# Shaping a minibinder against a RelE/ParE family toxin

The starting design is a helical minibinder of 71 residues, and the prediction finds no dependable way to seat it on its target, a RelE/ParE family toxin from a type II toxin-antitoxin system. All structures and binding effects here are computed, and none comes from experiment.

Target sequence: MEFNENAYSLIISETVQEQLRGIKDYISANYFSEQAGANTVRNILYGLERLEVFPEAGFDADERVGCIIYPPLKTRCIILGDYLAFYHILEDRKAVFVSDIIHSKQDYIRLFKKK

Starting binder sequence: MTIEEEMALFHARLAEAKTEEEVRKLVREAREVAKAFGRTADGKSAHVIVKAFFAFRSSGKNRIEWLRAQQ

This is the structural model for those sequences.
Amino acid sequence: MEFNENAYSLIISETVQEQLRGIKDYISANYFSEQAGANTVRNILYGLERLEVFPEAGFDADERVGCIIYPPLKTRCIILGDYLAFYHILEDRKAVFVSDIIHSKQDYIRLFKKK
Amino acid sequence: MTIEEEMALFHARLAEAKTEEEVRKLVREAREVAKAFGRTADGKSAHVIVKAFFAFRSSGKNRIEWLRAQQ
């Protein structure tokens, strides 16, 4: 018996791993606490877990940005506190691939436009 | 109600399910409840919600296996 339609594996890109490391380092330095940095990253990762069950809950990032961010993939986005997580649903693999974590106040539209 | 209280009600209904179709329907309903809780959840709350749903789904799988063994 399979319930795979209701569960996706979560794949974190190398780019996101670097981004999370940067967030951890920034928060740790800003608050003088390694625990604060670690907790921030843990909460982001916990928030991503919802994508394992209902990945369709995110909004259409390609529409928001005005271009296909990662052709041929459809890019979706969820809000995780002060951060945005950009991801793709890979139905053939029953997986969610997380491509970017960006602070919500960054101009991510400009960042994603070509060049 | 908390997600744990909601899932407790689903577990009670699961114990009475007589067919695989009833179990699958319950799992789909539980997913929609989890989605509703998850729309505004922070990281820790999202983690709790996901764990609660997967525990129920696992029980559903076990119930189906039990029902098949009765046939």

Each mutant is built on, and compared with, the working design, meaning the best one so far.

## Binder helices and the connecting loop

Problem: Binder Ala41 lies in the loop between helices 2 and 3, with no contacts that can be assigned. What does Ala41Ser do?

Solution: Predicted binding is weaker, so alanine stays. The mutant also lacks a reliable placement, leaving no contacts to explain the result.

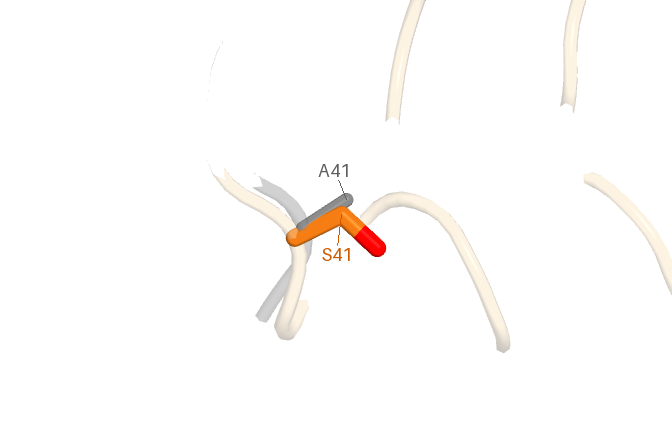
Ala41Ser, with the old binder overlaid on the new pose, the old side chain gray and the new one orange; target residues, blue in close-ups, are too distant to appear. The close-ups each come from a single predicted structure, whose polar contacts are dashed; a bond that most other predictions lack is treated as absent in the text.

Problem: Binder Phe53, in helix 3, likewise has no defined partner. How does Phe53Ile fare?

Solution: It comes out behind in the prediction and is dropped. The binding position remains uncertain, as does the cause.

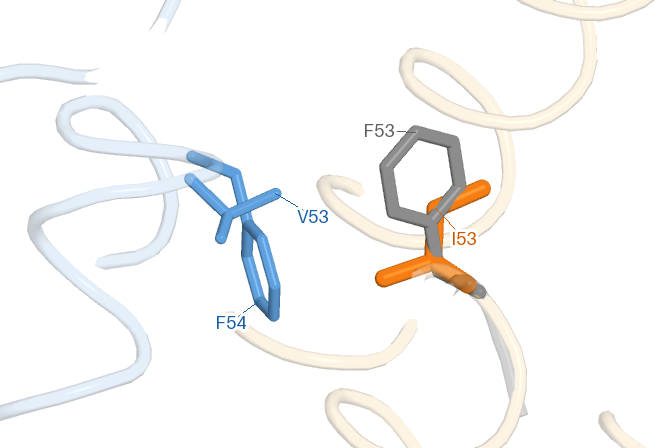
Phe53Ile near target Val53 and Phe54, with the old binder overlaid on the new pose.

Problem: Neither Ile3 in binder helix 1 nor Arg39 in helix 2 has established contacts. What follows from Ile3Val/Arg39Leu?

Solution: The pair is expected to enhance affinity greatly, and this mutant becomes the working design. The binder now has a defined position, with its Leu39 grazing target Arg50 and Ala57 and its Val3 making no consistent contact. Removing a positive charge near target Arg50 may relieve repulsion, but neither substitution is tested alone, so the credit belongs to the pair.

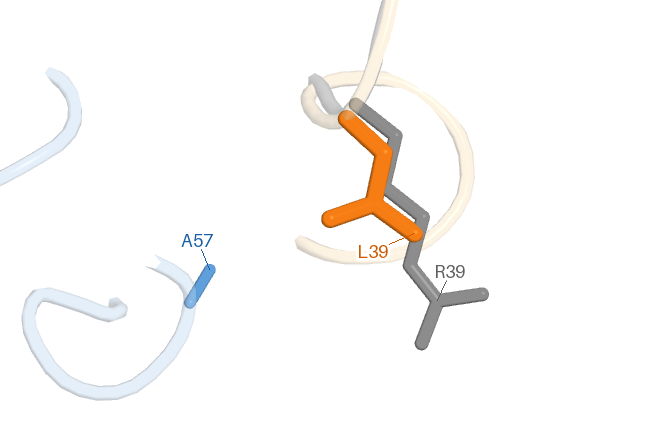
Arg39Leu beside target Ala57.

## Around target Arg50, Val53 and Glu56

Problem: Arg31 in binder helix 2 rests against target Val53, hydrogen-bonds to its backbone and forms a salt bridge with target Glu56. What is the effect of Arg31Gln?

Solution: Predicted binding is much weaker, and arginine is retained. The mutant can no longer be placed reliably. Glutamine can hydrogen-bond, but it is shorter and neutral, so it probably cannot serve both partners.

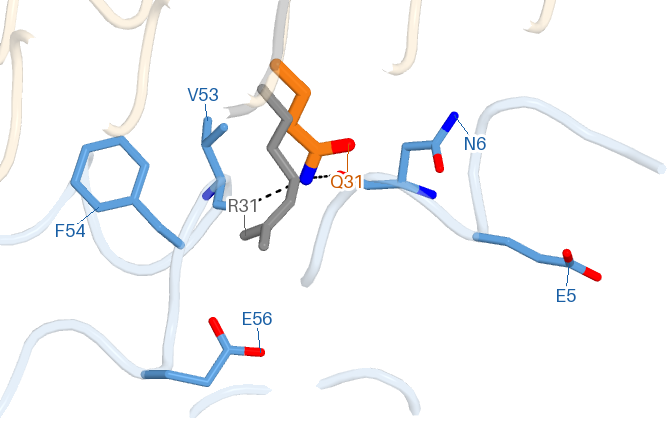
Arg31Gln with target Glu5, Asn6, Val53, Phe54 and Glu56.

Problem: Gly43 in binder helix 3 only skims target Asn43, Tyr46, Gly47 and Arg50. What happens with Gly43Asp?

Solution: Predicted binding is essentially unchanged, so glycine stays. The aspartate meets target Asn43 and Gly47 and forms a salt bridge with Arg50. Binder Leu39 settles against target Ala57, while binder Ala46 replaces Val50 against target Arg50. The gains may be offset by that lost contact and the cost of stripping water from a charge.

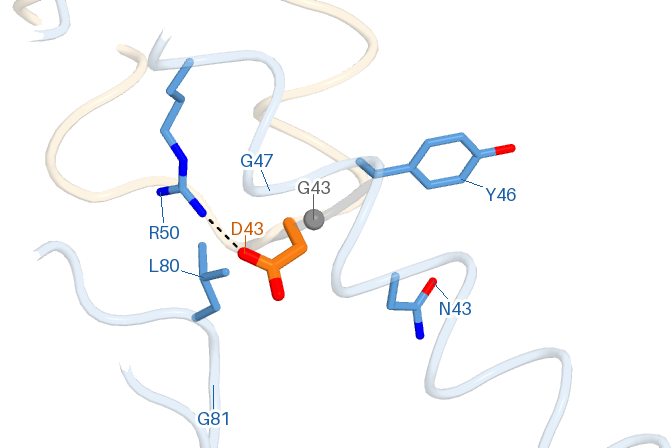
Gly43Asp among target Asn43, Tyr46, Gly47 and Arg50.

Problem: In the working design, binder Phe53 leans on target Val53. How does Phe53Val compare?

Solution: It is expected to reduce affinity sharply and is discarded. No clear binding position survives, suggesting that a short, branched side chain cannot fill the ring's space. The earlier isoleucine result fits that reading.

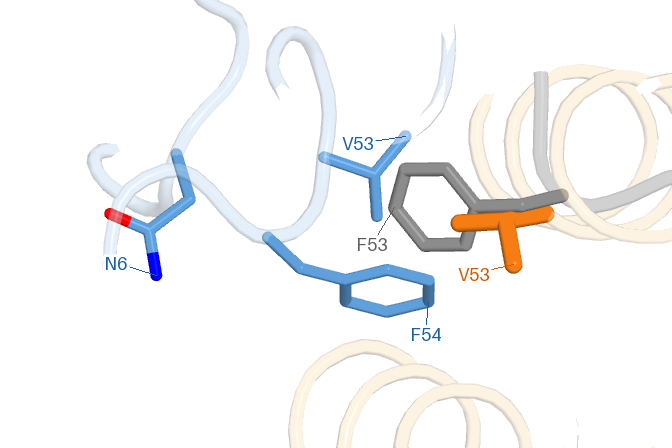
Phe53Val with target Asn6, Val53 and Phe54.

Problem: Lys35 in binder helix 2 lies against target Phe54 and pairs with the charge of target Glu56. What does Lys35Leu bring?

Solution: The change is computed to be highly unfavorable, so lysine remains. The binder again loses its defined placement. Leucine keeps a nonpolar surface but cannot form the salt bridge, which is probably an important anchor.

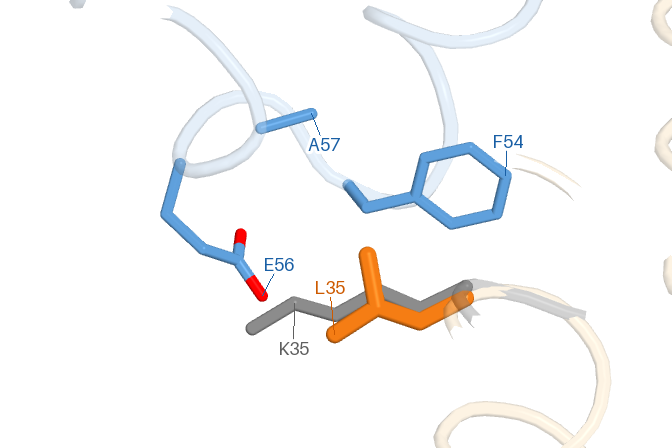
Lys35Leu with target Phe54, Glu56 and Ala57.

## The target's N-terminal loop and the surface near Gly47

Problem: Lys61 in binder helix 3 contacts target Phe3, in the N-terminal loop. Where does Lys61Leu leave the design?

Solution: It comes out ahead in the prediction, and Leu61 joins the working design. The partner is still target Phe3, but a wholly nonpolar side chain plausibly suits that ring better than a flexible, charged one.

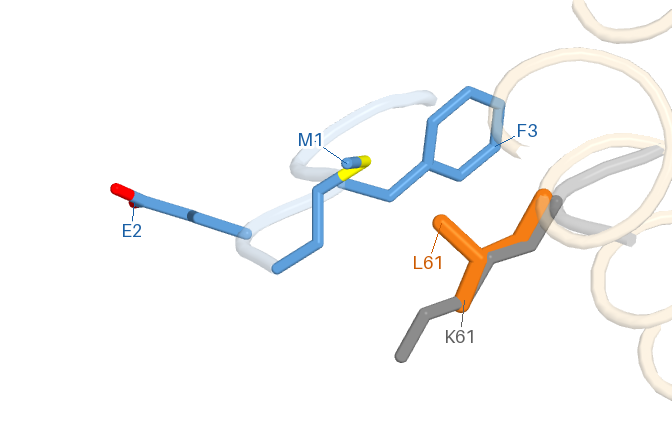
Lys61Leu with target Met1, Glu2 and Phe3.

Problem: With Leu61 in place, binder Gly43 lightly brushes target Asn43, Tyr46 and Gly47. What does Gly43Asp do in this background?

Solution: Here it is expected to hurt and is not kept. Aspartate again meets target Asn43 and Gly47 and bridges to Arg50, where binder Ala46 again takes over from Val50. Binder Arg24 also gains a hydrogen bond to the backbone of target Glu2. These contacts do not explain the different outcome, but they show that an added salt bridge need not improve a prediction.

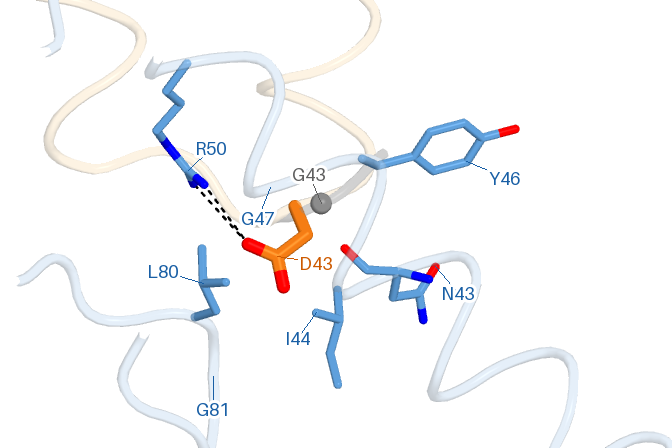
Gly43Asp with target Asn43, Ile44, Tyr46, Gly47 and Arg50.

Problem: Val27 in binder helix 2 sits against target Phe3. What comes of Val27Leu?

Solution: The two designs are about level in the prediction, and valine is kept. Leucine makes only glancing contact with target Asn6, and binder Arg57 loses its packing against target Phe3. Why these losses cost so little is unclear.

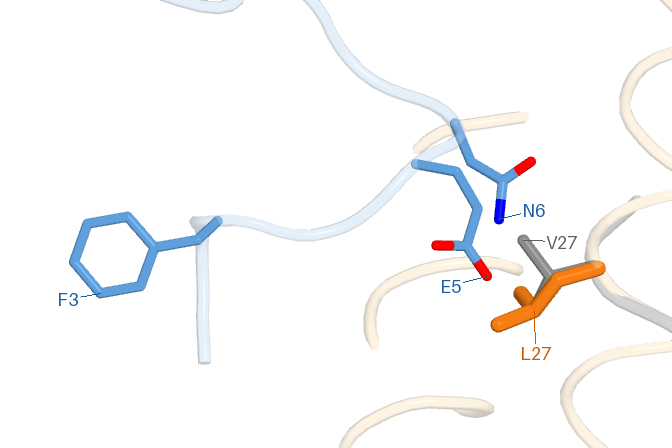
Val27Leu with target Phe3, Glu5 and Asn6.

## Either side of the binder loop

Problem: Gly38 in binder helix 2 hydrogen-bonds through its backbone to target Arg50. How does Gly38Leu perform?

Solution: Predicted binding is weaker, so glycine stays. Leucine preserves the hydrogen bond and presses against target Arg50, Val53 and Phe54, the last of which also meets binder Leu39. Binder Glu32 no longer sits near the like charge of target Glu56, but binder Val50 loses contact with target Arg50. Despite the apparent gains, the bulk may disturb a close fit.

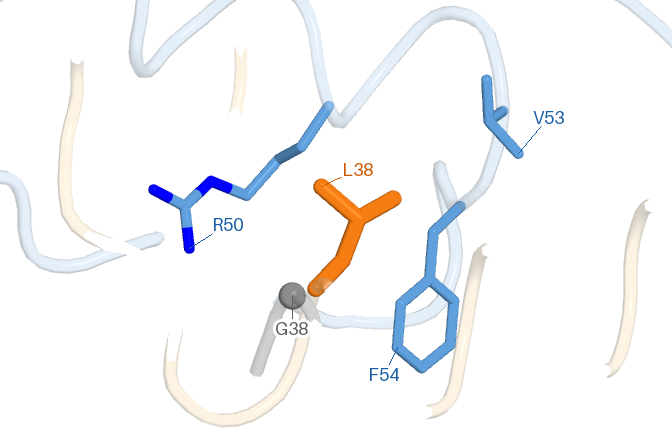
Gly38Leu with target Arg50, Val53 and Phe54.

Problem: Binder Gly43 has only faint contact with target Asn43, Tyr46 and Gly47. What about an aromatic ring, as in Gly43Tyr?

Solution: This mutant falls far behind in the prediction and is set aside. Tyrosine contacts target Asn43 and Leu80 and hydrogen-bonds to the backbone of Leu80 and Gly81. Meanwhile, binder Gly38 and Ala41 lose their backbone hydrogen bonds to target Arg50. As with aspartate, a side chain here seems to rearrange the contacts around that arginine, and the ring does so at greater cost.

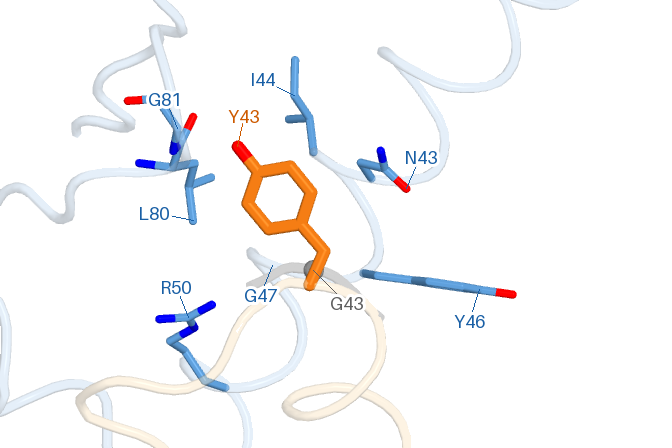
Gly43Tyr with target Asn43, Arg50, Leu80 and Gly81.

Problem: Binder Gly38 still offers its backbone to target Arg50. What is the result of Gly38Val?

Solution: It is expected to reduce affinity severely and is rejected. The mutant has no dependable placement. Both substitutions here suggest limited room, and valine, which branches next to the backbone, may be especially hard to fit near the helix end.

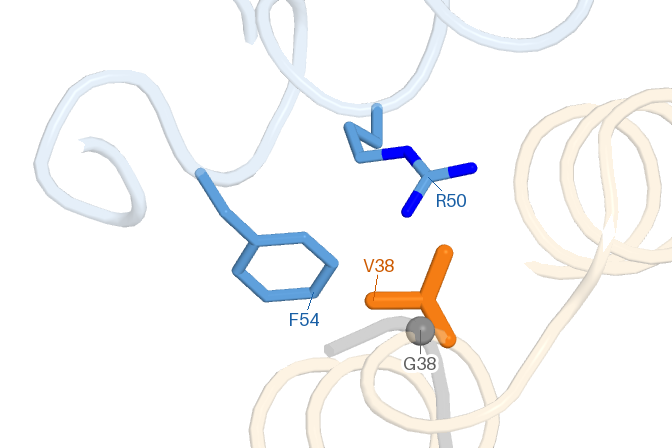
Gly38Val with target Arg50 and Phe54.

Problem: Ala34 in binder helix 2 just reaches target Phe54. How does the prediction respond to Ala34His?

Solution: The substitution is computed to be very unfavorable, and alanine stays. With no settled binding position, the reason is uncertain, though the larger ring may crowd target Phe54.

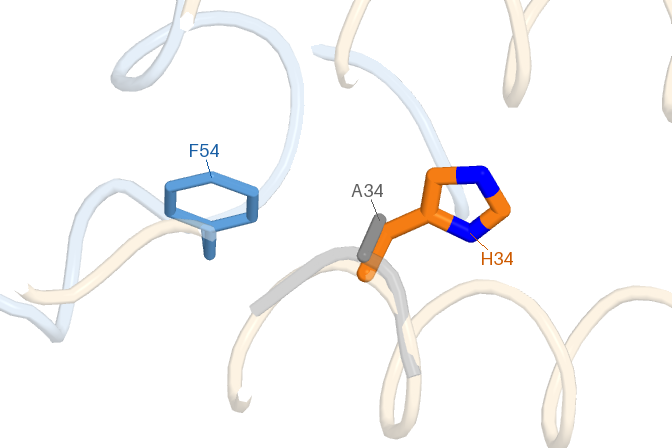
Ala34His beside target Phe54.

## Around target Glu52 and Glu5

Problem: The binder's own Phe54, in helix 3, rests on target Ala7, Glu52 and Val53. What does Phe54His change?

Solution: Predicted binding is stronger, and His54 enters the working design. Histidine trades that packing for a hydrogen bond to target Glu52. A polar ring is probably a better neighbor for the carboxylate than a phenyl group, which covers it without offering such a bond.

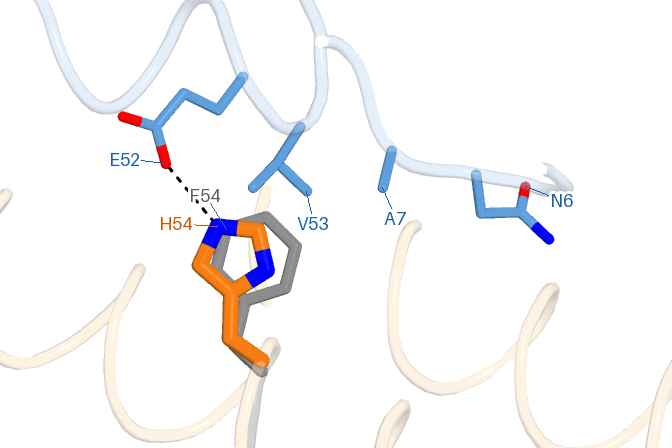
Phe54His with target Asn6, Ala7, Glu52 and Val53.

Problem: In helix 2, binder Arg28 forms a salt bridge with target Glu5. Binder Arg31 forms one with target Glu56, touches Asn6 and Val53, and hydrogen-bonds to the Val53 backbone. How does Arg28His/Arg31Phe fare?

Solution: The pair is expected to hurt considerably, so both arginines stay. Histidine touches and hydrogen-bonds to target Glu5, while phenylalanine lies against target Glu5, Val53 and Phe54. Binder Arg24, Ala34 and Leu39 gain packing, and Glu32 is no longer near target Glu56. However, both arginine salt bridges vanish, as do the bridge from binder Lys35 to target Glu56 and the contact of binder Val50 with target Glu49. Lost charge pairing likely outweighs the gains, though neither substitution can be blamed alone.

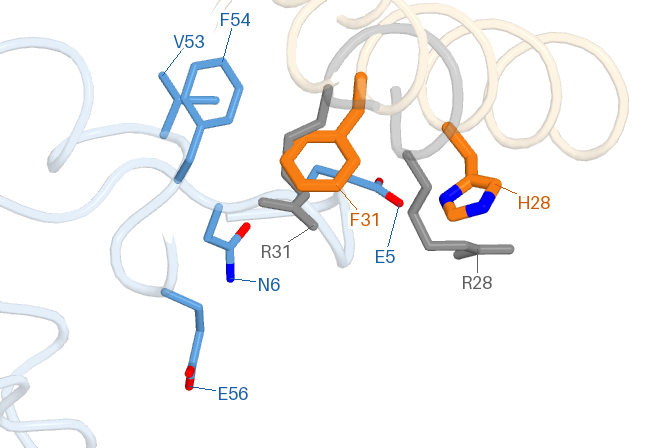
Arg28His/Arg31Phe with target Glu5, Asn6, Val53, Phe54 and Glu56.

## The whole interface

The best design overall carries Ile3Val/Arg39Leu/Phe54His/Lys61Leu. Its interface is modelled with confidence, and its predicted binding is far stronger than that of the start.

Final binder sequence: MTVEEEMALFHARLAEAKTEEEVRKLVREAREVAKAFGLTADGKSAHVIVKAFHAFRSSGLNRIEWLRAQQ

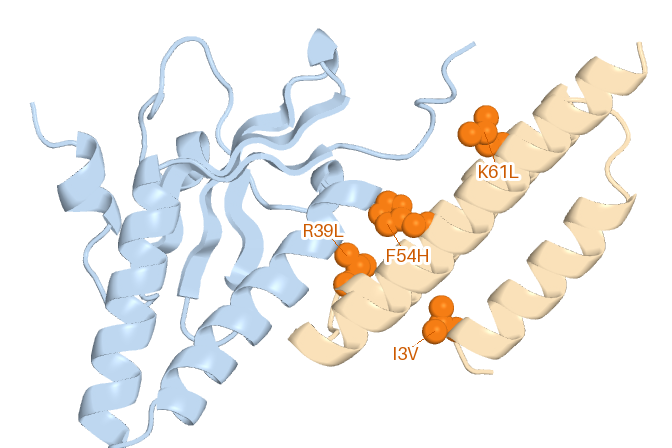
The final complex, with the target pale blue, the binder pale orange and side chains that differ from the start shown as orange spheres.

The predictions favor long, positive side chains on binder helix 2 opposite the target's acidic residues: Arg28 for target Glu5, and Arg31 and Lys35 for target Glu56. On helix 3 they favor a polar ring, His54, beside target Glu52, while binder His47 makes a similar, untested hydrogen bond to target Glu49.

Nonpolar contact centers on target Val53, met by binder Val50 and the aromatic Phe53, and on target Phe3, surrounded by binder Arg24, Val27, Arg57, Leu61 and Ile64. Leucine is preferred to lysine at position 61.

Around target Arg50, the predictions favor a close backbone approach by binder Gly38 and Ala41, with small residues nearby at positions 34 and 43. Binder Leu39 is favored too, though only tested together with Val3. They argue against adding bulk at the small positions, shrinking binder Phe53, or exchanging the helix 2 salt bridges for extra packing.